Review of nanobody designs against a SgcJ/EcaC family oxidoreductase

The target is a SgcJ/EcaC family oxidoreductase from Actinomycetes, possibly one domain of it, and the binder is a nanobody.

Target sequence: MSVTTEVVADAVRAVFDELSRTWAAGDGDGFAAHFADDATVVLPGAHLPSRDAIRAGMTAAFAGPLKGTSRSHQVLSARALGTDAAVVVTDSRTEFAGSPGPAEWATWVFTRRDDRWLVAAYHGCPQASA
Starting nanobody, the first template: QVQLQESGGGLVQAGGSLRLSCAASGTKTSYDISGWYRQAPGKQREWVAGIFNEDIIVYADFVKGRFTISRDNAKNTVFLQMNSLKPEDTAVYYCNRLYFFFFFPQEPWGKGTQVTVSS

In silico complex, binder last:
């Protein structure tokens, strides 16, 4: 399969759509299923070293402070790294019920395993305030 | 390394009020996100309230307008004003610094502060 920028962008948009859908549904298991088993997430003040840690954290958050929230991702760039990986940058936003949350930039690394694109790494940060 | 210290707990009668405080010390820290949790005997720790930036305040459903979270950024201090307390609010209360995205606790848990509400 040819891995072009356009093909990668379409594949990762499908993953982002599923990440947004499972977030809105409060589905920690479904959300984490889009991460490789050894995926890492880095956030300000946190390091999640595996899919199991991501699943546990998101499940707890969806039962608490993220309940009723939605999250969207606007792809700013996507590029292939060979045939089985991609780097993607997003503008990502979470809306709390009745209020928009802060905007974030995020870098994602995707890996293709068994014809599935999975998140291998995520690093996000708040965008600077004005 | 951040150190968190909860205070302000105590014994009150049902209908009473308490104001909990959480102080952060150690290295300079982000104060963008803070939250309160509680743990009653035999139960899992549960989230109570969060304050993220100056404008995003969220509460667990059981709060029902009785608690107010606030923050004094100049003093690195977060408060939980608890009014109309009920016996079911009896628990050890903990604070932590949370990133709003995952709401993961960012620091090791402190000792907490005991709140006991008598009927």

All structures and binding effects here are computer predictions, not laboratory measurements. Numbering is sequential along each chain.

The first design carries p.Phe100Lys + p.Phe103Leu, both in CDR3. The template has no reliable predicted placement on the target, so the old contacts of these phenylalanines are unknown. The pair is predicted to be deleterious, and the template stays. The new design has no reliable placement either, so the contacts cannot explain the result.

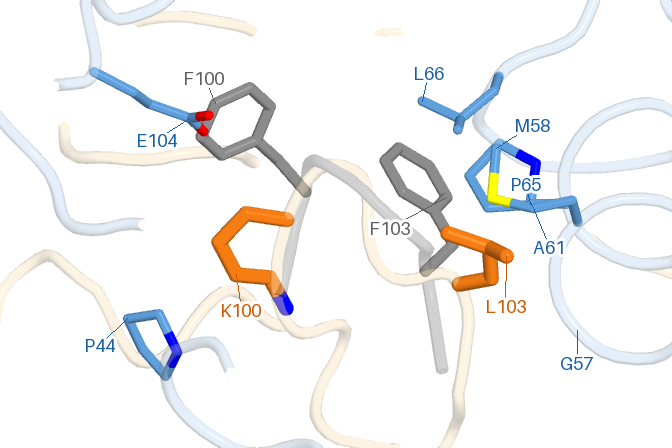
Close-up of p.Phe100Lys + p.Phe103Leu, old side chains gray and new ones orange, near the target's Pro44, Leu66 and Glu104 in blue. Only one of the repeated predictions is pictured each time, with dashes for its possible hydrogen bonds; the discussion ignores those that don't recur across predictions.

Next comes p.Val58Arg in CDR2, again with no dependable view of what the old residue touches. Predicted affinity rises by a large margin, and this design becomes the template. The Arg58 side chain now hydrogen-bonds to the backbone of the target's Lys67. A likely reason is polarity: valine's side chain cannot form such a bond.

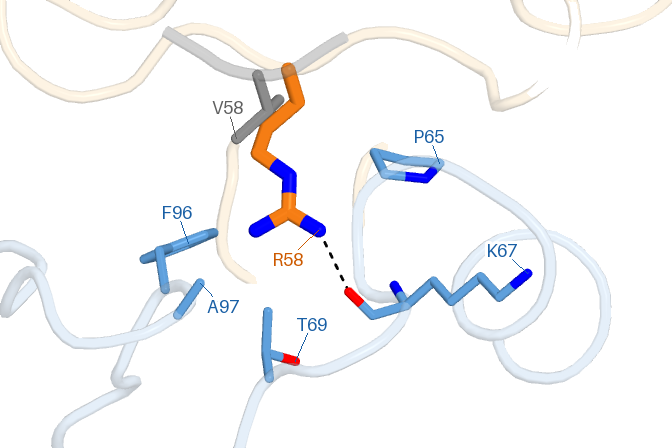
Close-up of p.Val58Arg near the target's Pro65, Lys67 and Phe96.

The next design combines p.Tyr99Asn + p.Phe100Ile in CDR3. In the template, Tyr99 lies against the target's Pro44 and Gly45, and Phe100 against its Phe96 and Pro102. The design ranks higher and is carried forward. Asn99 now meets Leu43 and Ala46, while Ile100 touches Pro44 and Pro102. The binder's Phe101 also gains Pro44, and its Phe104 gains Met58 and Ala61. Perhaps the smaller side chains let these neighbors settle closer, though the two swaps cannot be separated.

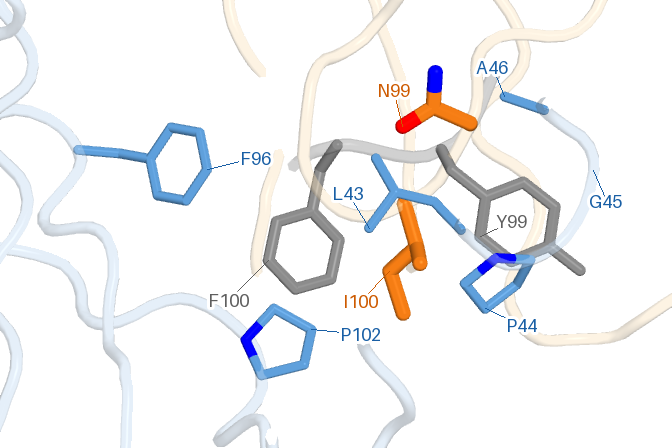
Close-up of p.Tyr99Asn + p.Phe100Ile near the target's Leu43, Pro44, Ala46 and Pro102.

Three loops change together in p.Tyr31Asn + p.Phe52Leu + p.Asn99Ile. Tyr31, in CDR1, touches the target's Pro126, Ser129 and Ala130 and hydrogen-bonds to the backbone of Ala128; Phe52, in CDR2, has no steady contact; Asn99 sits against Leu43 and Ala46. The combination is predicted to be beneficial and becomes the template. Asn31 makes no steady contact, Leu52 reaches Pro65 and Phe96, and Ile99 keeps both of Asn99's neighbors. A nonpolar side chain plausibly suits that greasy pair better than asparagine, but no single swap can claim the gain.

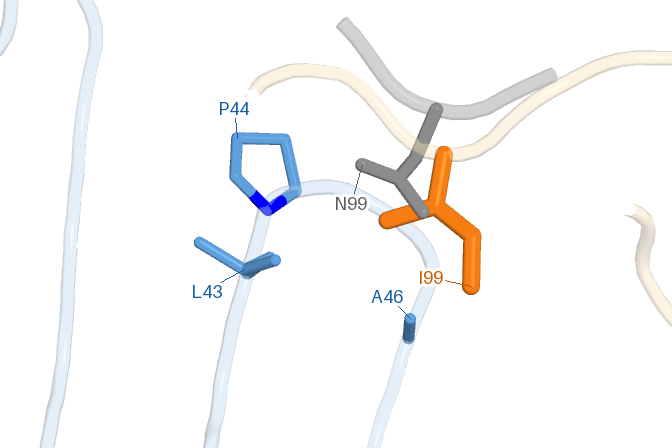
Close-up of p.Asn99Ile near the target's Leu43, Pro44 and Ala46.

A single CDR3 swap follows, p.Phe101Ser. Phe101 lies among the target's Leu43, Pro102, Glu104, Cys125 and Pro126. Predicted affinity falls sharply, and the template is kept. Ser101 forms a hydrogen bond with Glu104, but this apparently does not repay the loss of a large aromatic surface.

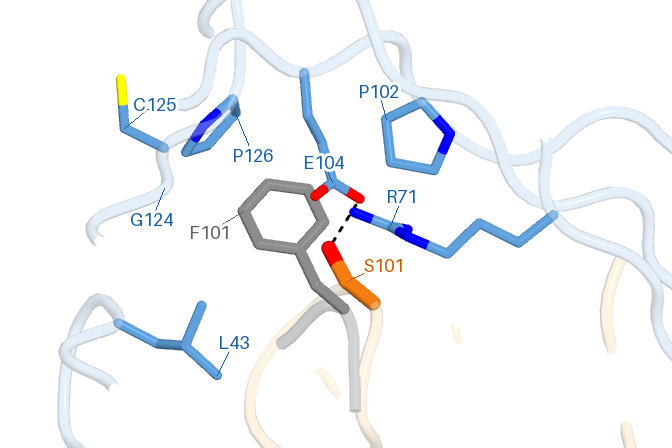
Close-up of p.Phe101Ser near the target's Leu43, Pro102, Glu104 and Pro126.

The same swap returns in p.Ser30Pro + p.Phe101Ser + p.Phe104Ala. Ser30, in CDR1, has no steady contact; Phe101 has the neighbors just described; Phe104, in CDR3, rests on the target's Leu48, Gly57 and Met58. This design ranks far lower than the template, which stays. The binder shifts, Pro30 gains Pro126 and Ala128, and Ala104 makes only faint contacts. Losing two aromatic side chains probably costs more than proline adds; p.Phe101Ser alone already scored far worse.

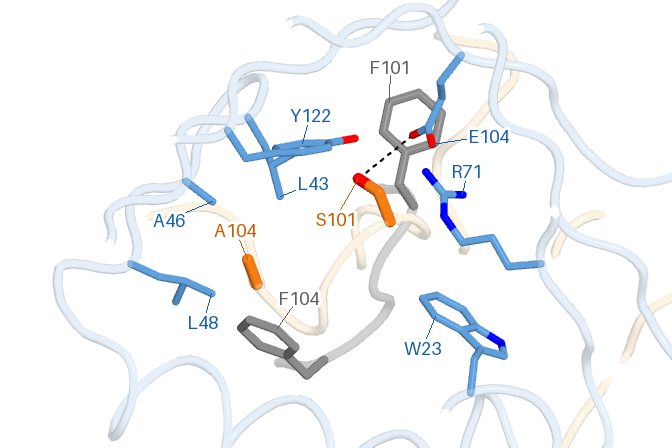
Close-up of p.Phe101Ser + p.Phe104Ala near the target's Leu43, Ala46, Leu48 and Glu104.

In p.Arg58Leu + p.Ile99Leu + p.Phe103Arg, the old Arg58 hydrogen-bonds to the backbone of the target's Pro65 and Lys67 and lies against Phe96. Ile99 touches Leu43 and Ala46, and Phe103, in CDR3, covers Pro65, Leu66 and Phe96. The trio is predicted to be strongly deleterious and is not adopted. No dependable placement remains. Leucine cannot replace arginine's side-chain hydrogen bonds, and a charge at 103 may suit a nonpolar patch poorly, but the shares of blame are unknown.

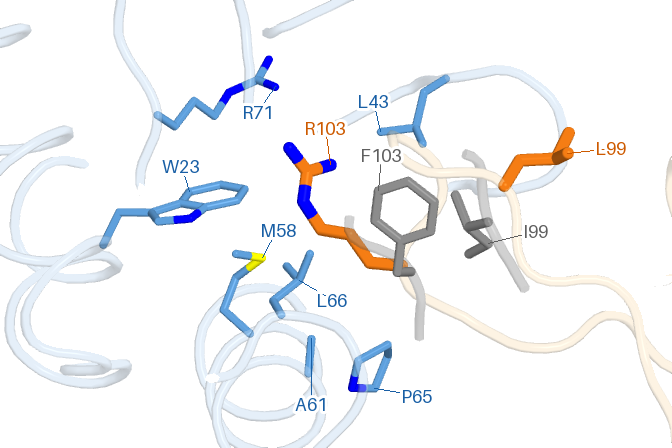
Close-up of p.Ile99Leu + p.Phe103Arg near the target's Leu43, Ala61, Pro65 and Leu66.

Now p.Asn53Asp + p.Ile100Phe + p.Phe102Leu + p.Phe103Leu. Asn53, in CDR2, has faint contacts with the target's Pro100, Gly101 and Pro102; Ile100 lies on Pro44 and Pro102; Phe102, in CDR3, is surrounded by Trp23, Val41, Leu43, Met58 and Tyr122; Phe103 covers Pro65, Leu66 and Phe96. Predicted affinity drops greatly, leaving the template unchanged. Leu102 retains only Leu43 and Met58, whereas Leu103 keeps all of its predecessor's neighbors. The smaller side chain at 102 may underfill its pocket, though the four swaps are not separated.

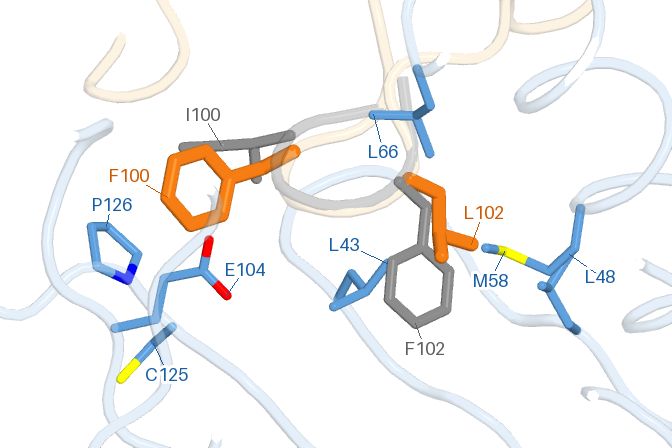
Close-up of p.Ile100Phe + p.Phe102Leu near the target's Leu43, Met58, Glu104 and Pro126.

Another mixed design has p.Asn53Leu + p.Ile56Met + p.Phe101Met. Asn53 has the same faint contacts as before, Ile56, in CDR2, touches the target's Phe96 and Ser99, and Phe101 keeps its broad set of neighbors. It ranks far below the template and is set aside. Leu53 gains firmer contact with Pro102, but Met56 keeps only Phe96 and Met101 only Glu104. Lost aromatic contact at 101 is a reasonable suspect, not an isolated cause.

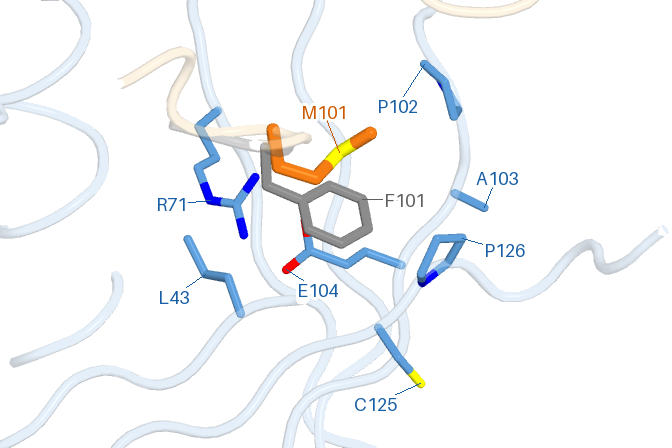
Close-up of p.Phe101Met near the target's Leu43, Pro102, Glu104 and Pro126.

Charge enters with p.Leu52Asp + p.Ile56Arg + p.Phe101Asp + p.Phe103Val. Leu52 touches the target's Pro65 and Phe96, Ile56 meets Phe96 and Ser99, and Phe101 and Phe103 hold the contacts already given. The design is predicted to be highly deleterious, so the template stands. No reliable placement survives. Three charged side chains replacing nonpolar ones probably disfavor this largely greasy surface, but the set cannot be divided.

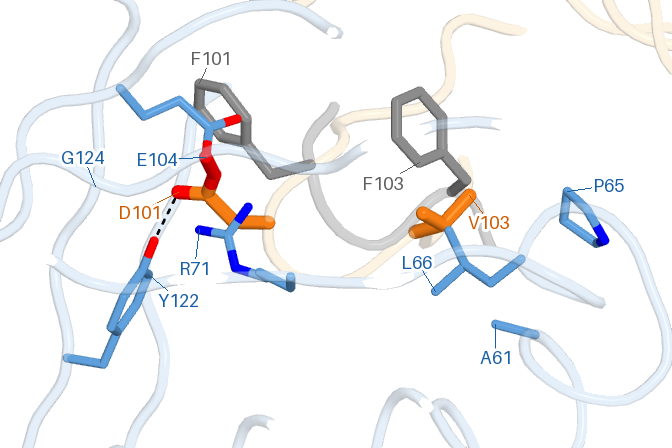
Close-up of p.Phe101Asp + p.Phe103Val near the target's Pro65, Leu66, Glu104 and Tyr122.

Position 103 is then tested alone with p.Phe103Gly, removing the side chain that lies on the target's Pro65, Leu66 and Phe96. Predicted affinity falls, and the template remains. Gly103 makes only faint contacts with Ala61, Pro65 and Leu66. The lost aromatic surface is the likely reason.

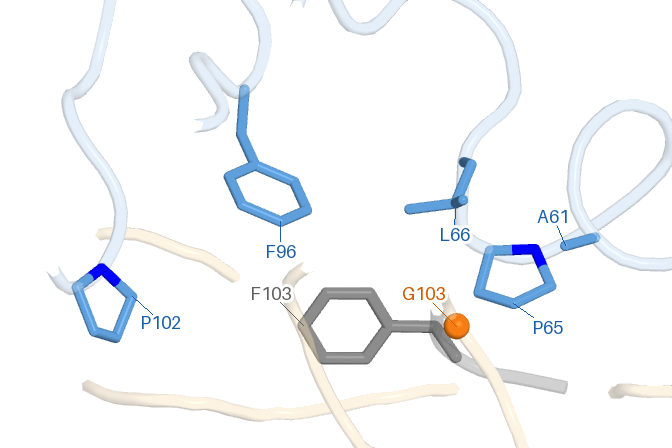
Close-up of p.Phe103Gly near the target's Ala61, Pro65, Leu66 and Phe96.

Two aromatics come in with p.Ile99Tyr + p.Ile100Tyr. Ile99 touches the target's Leu43 and Ala46, and Ile100 its Pro44 and Pro102. The pair is predicted to be markedly deleterious and goes no further. Tyr99 gains Pro44, Pro126 and a hydrogen bond with Glu104, yet the binder shifts and Phe101 loses Pro102 and Cys125. The bulkier side chains may crowd this region.

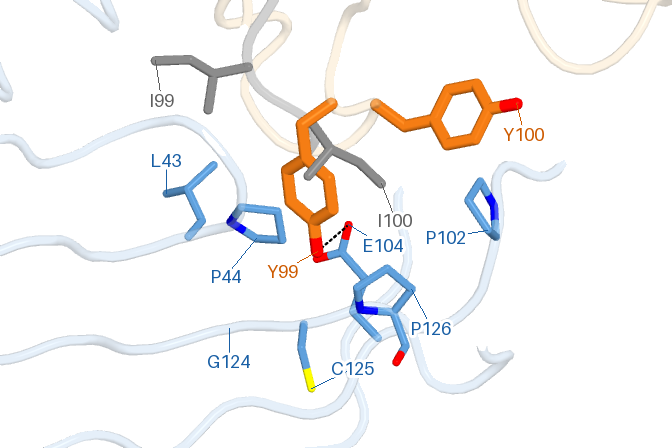
Close-up of p.Ile99Tyr + p.Ile100Tyr near the target's Leu43, Pro44, Pro102 and Glu104.

In CDR2, p.Asp55Gly replaces a residue with no steady target contact. It is predicted to be essentially neutral, and the template is retained. Gly55 has no steady contact either, which fits the small effect.

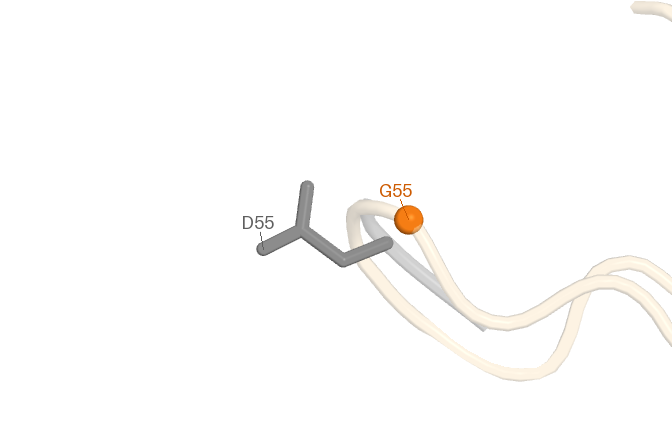
Close-up of p.Asp55Gly, with no target residue near enough to be drawn.

In CDR1, p.Thr29Phe also starts from a residue without steady contact. Its predicted effect is again about neutral, so the template does not change. Phe29 finds no steady partner, so its added aromatic surface appears unused.

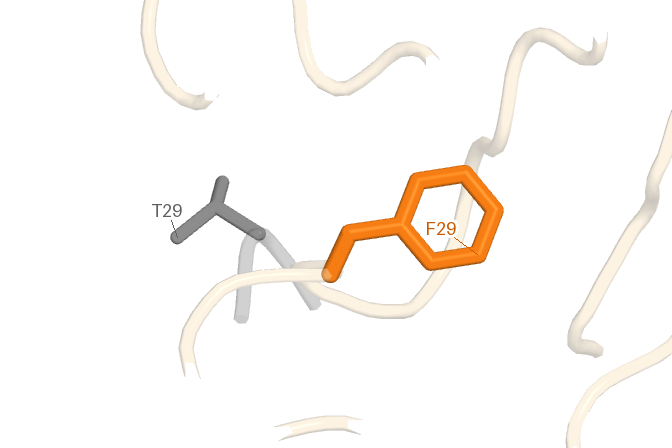
Close-up of p.Thr29Phe, the old binder laid onto the new pose, with no target residue near enough to be drawn.

Finally, p.Ile33Leu + p.Phe101Ser + p.Phe103Gly + p.Pro105Leu spans CDR1 and CDR3. Ile33 and Pro105 have no steady contacts, while Phe101 and Phe103 hold the broad nonpolar contacts described earlier. The combination ranks higher and becomes the template. The binder shifts: Leu33 reaches the target's Pro65, Asn31 gains Pro102 and Pro126, and Ser101 and Gly103 touch the target only faintly. Smaller side chains at 101 and 103 may permit this new placement, although each scored worse alone; the contacts do not settle which swaps matter.

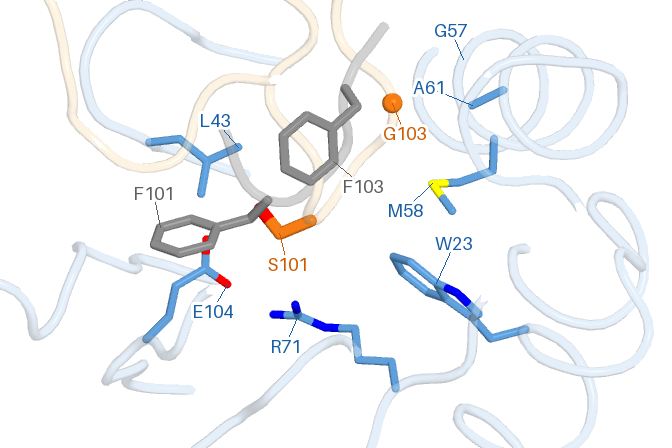
Close-up of p.Phe101Ser + p.Phe103Gly near the target's Leu43, Met58, Ala61 and Glu104.

This last design is the overall best, predicted to rank far above the starting nanobody.

Final sequence: QVQLQESGGGLVQAGGSLRLSCAASGTKTSNDLSGWYRQAPGKQREWVAGILNEDIIRYADFVKGRFTISRDNAKNTVFLQMNSLKPEDTAVYYCNRLIISFGFLQEPWGKGTQVTVSS

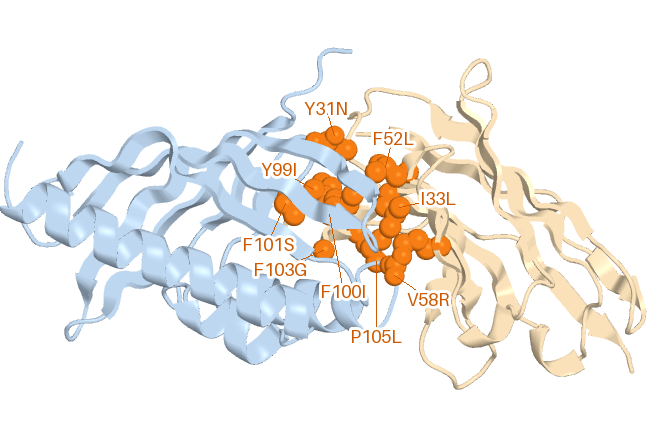
The whole final complex, target pale blue and binder pale orange, with side chains that differ from the start as orange spheres.

The predictions favor a nonpolar CDR3 supported by a hydrogen-bonding arginine in CDR2. Arg58 has the clearest support: its side chain bonds to the backbone of the target's Pro65 and Lys67. In the final model, Phe102 fills a pocket lined by Phe31, Phe35, Val41, Leu43, Ile54 and Tyr122, so a large aromatic looks suitable there. Isoleucine is favored at 99, against Leu43 and Ala46, and at 100, among Trp23, Leu66, Thr94, Phe96 and Pro102; the evidence at both comes from combined swaps. Leu52 and Ile56 add nonpolar contact, and charge there is best avoided, with the same caution. Positions 101 and 103 depend on placement: phenylalanine is favored in the earlier pose, yet serine and glycine belong to the best design. They are best changed together with their surroundings, not judged alone. Swaps at 29 and 55 offer little predicted return.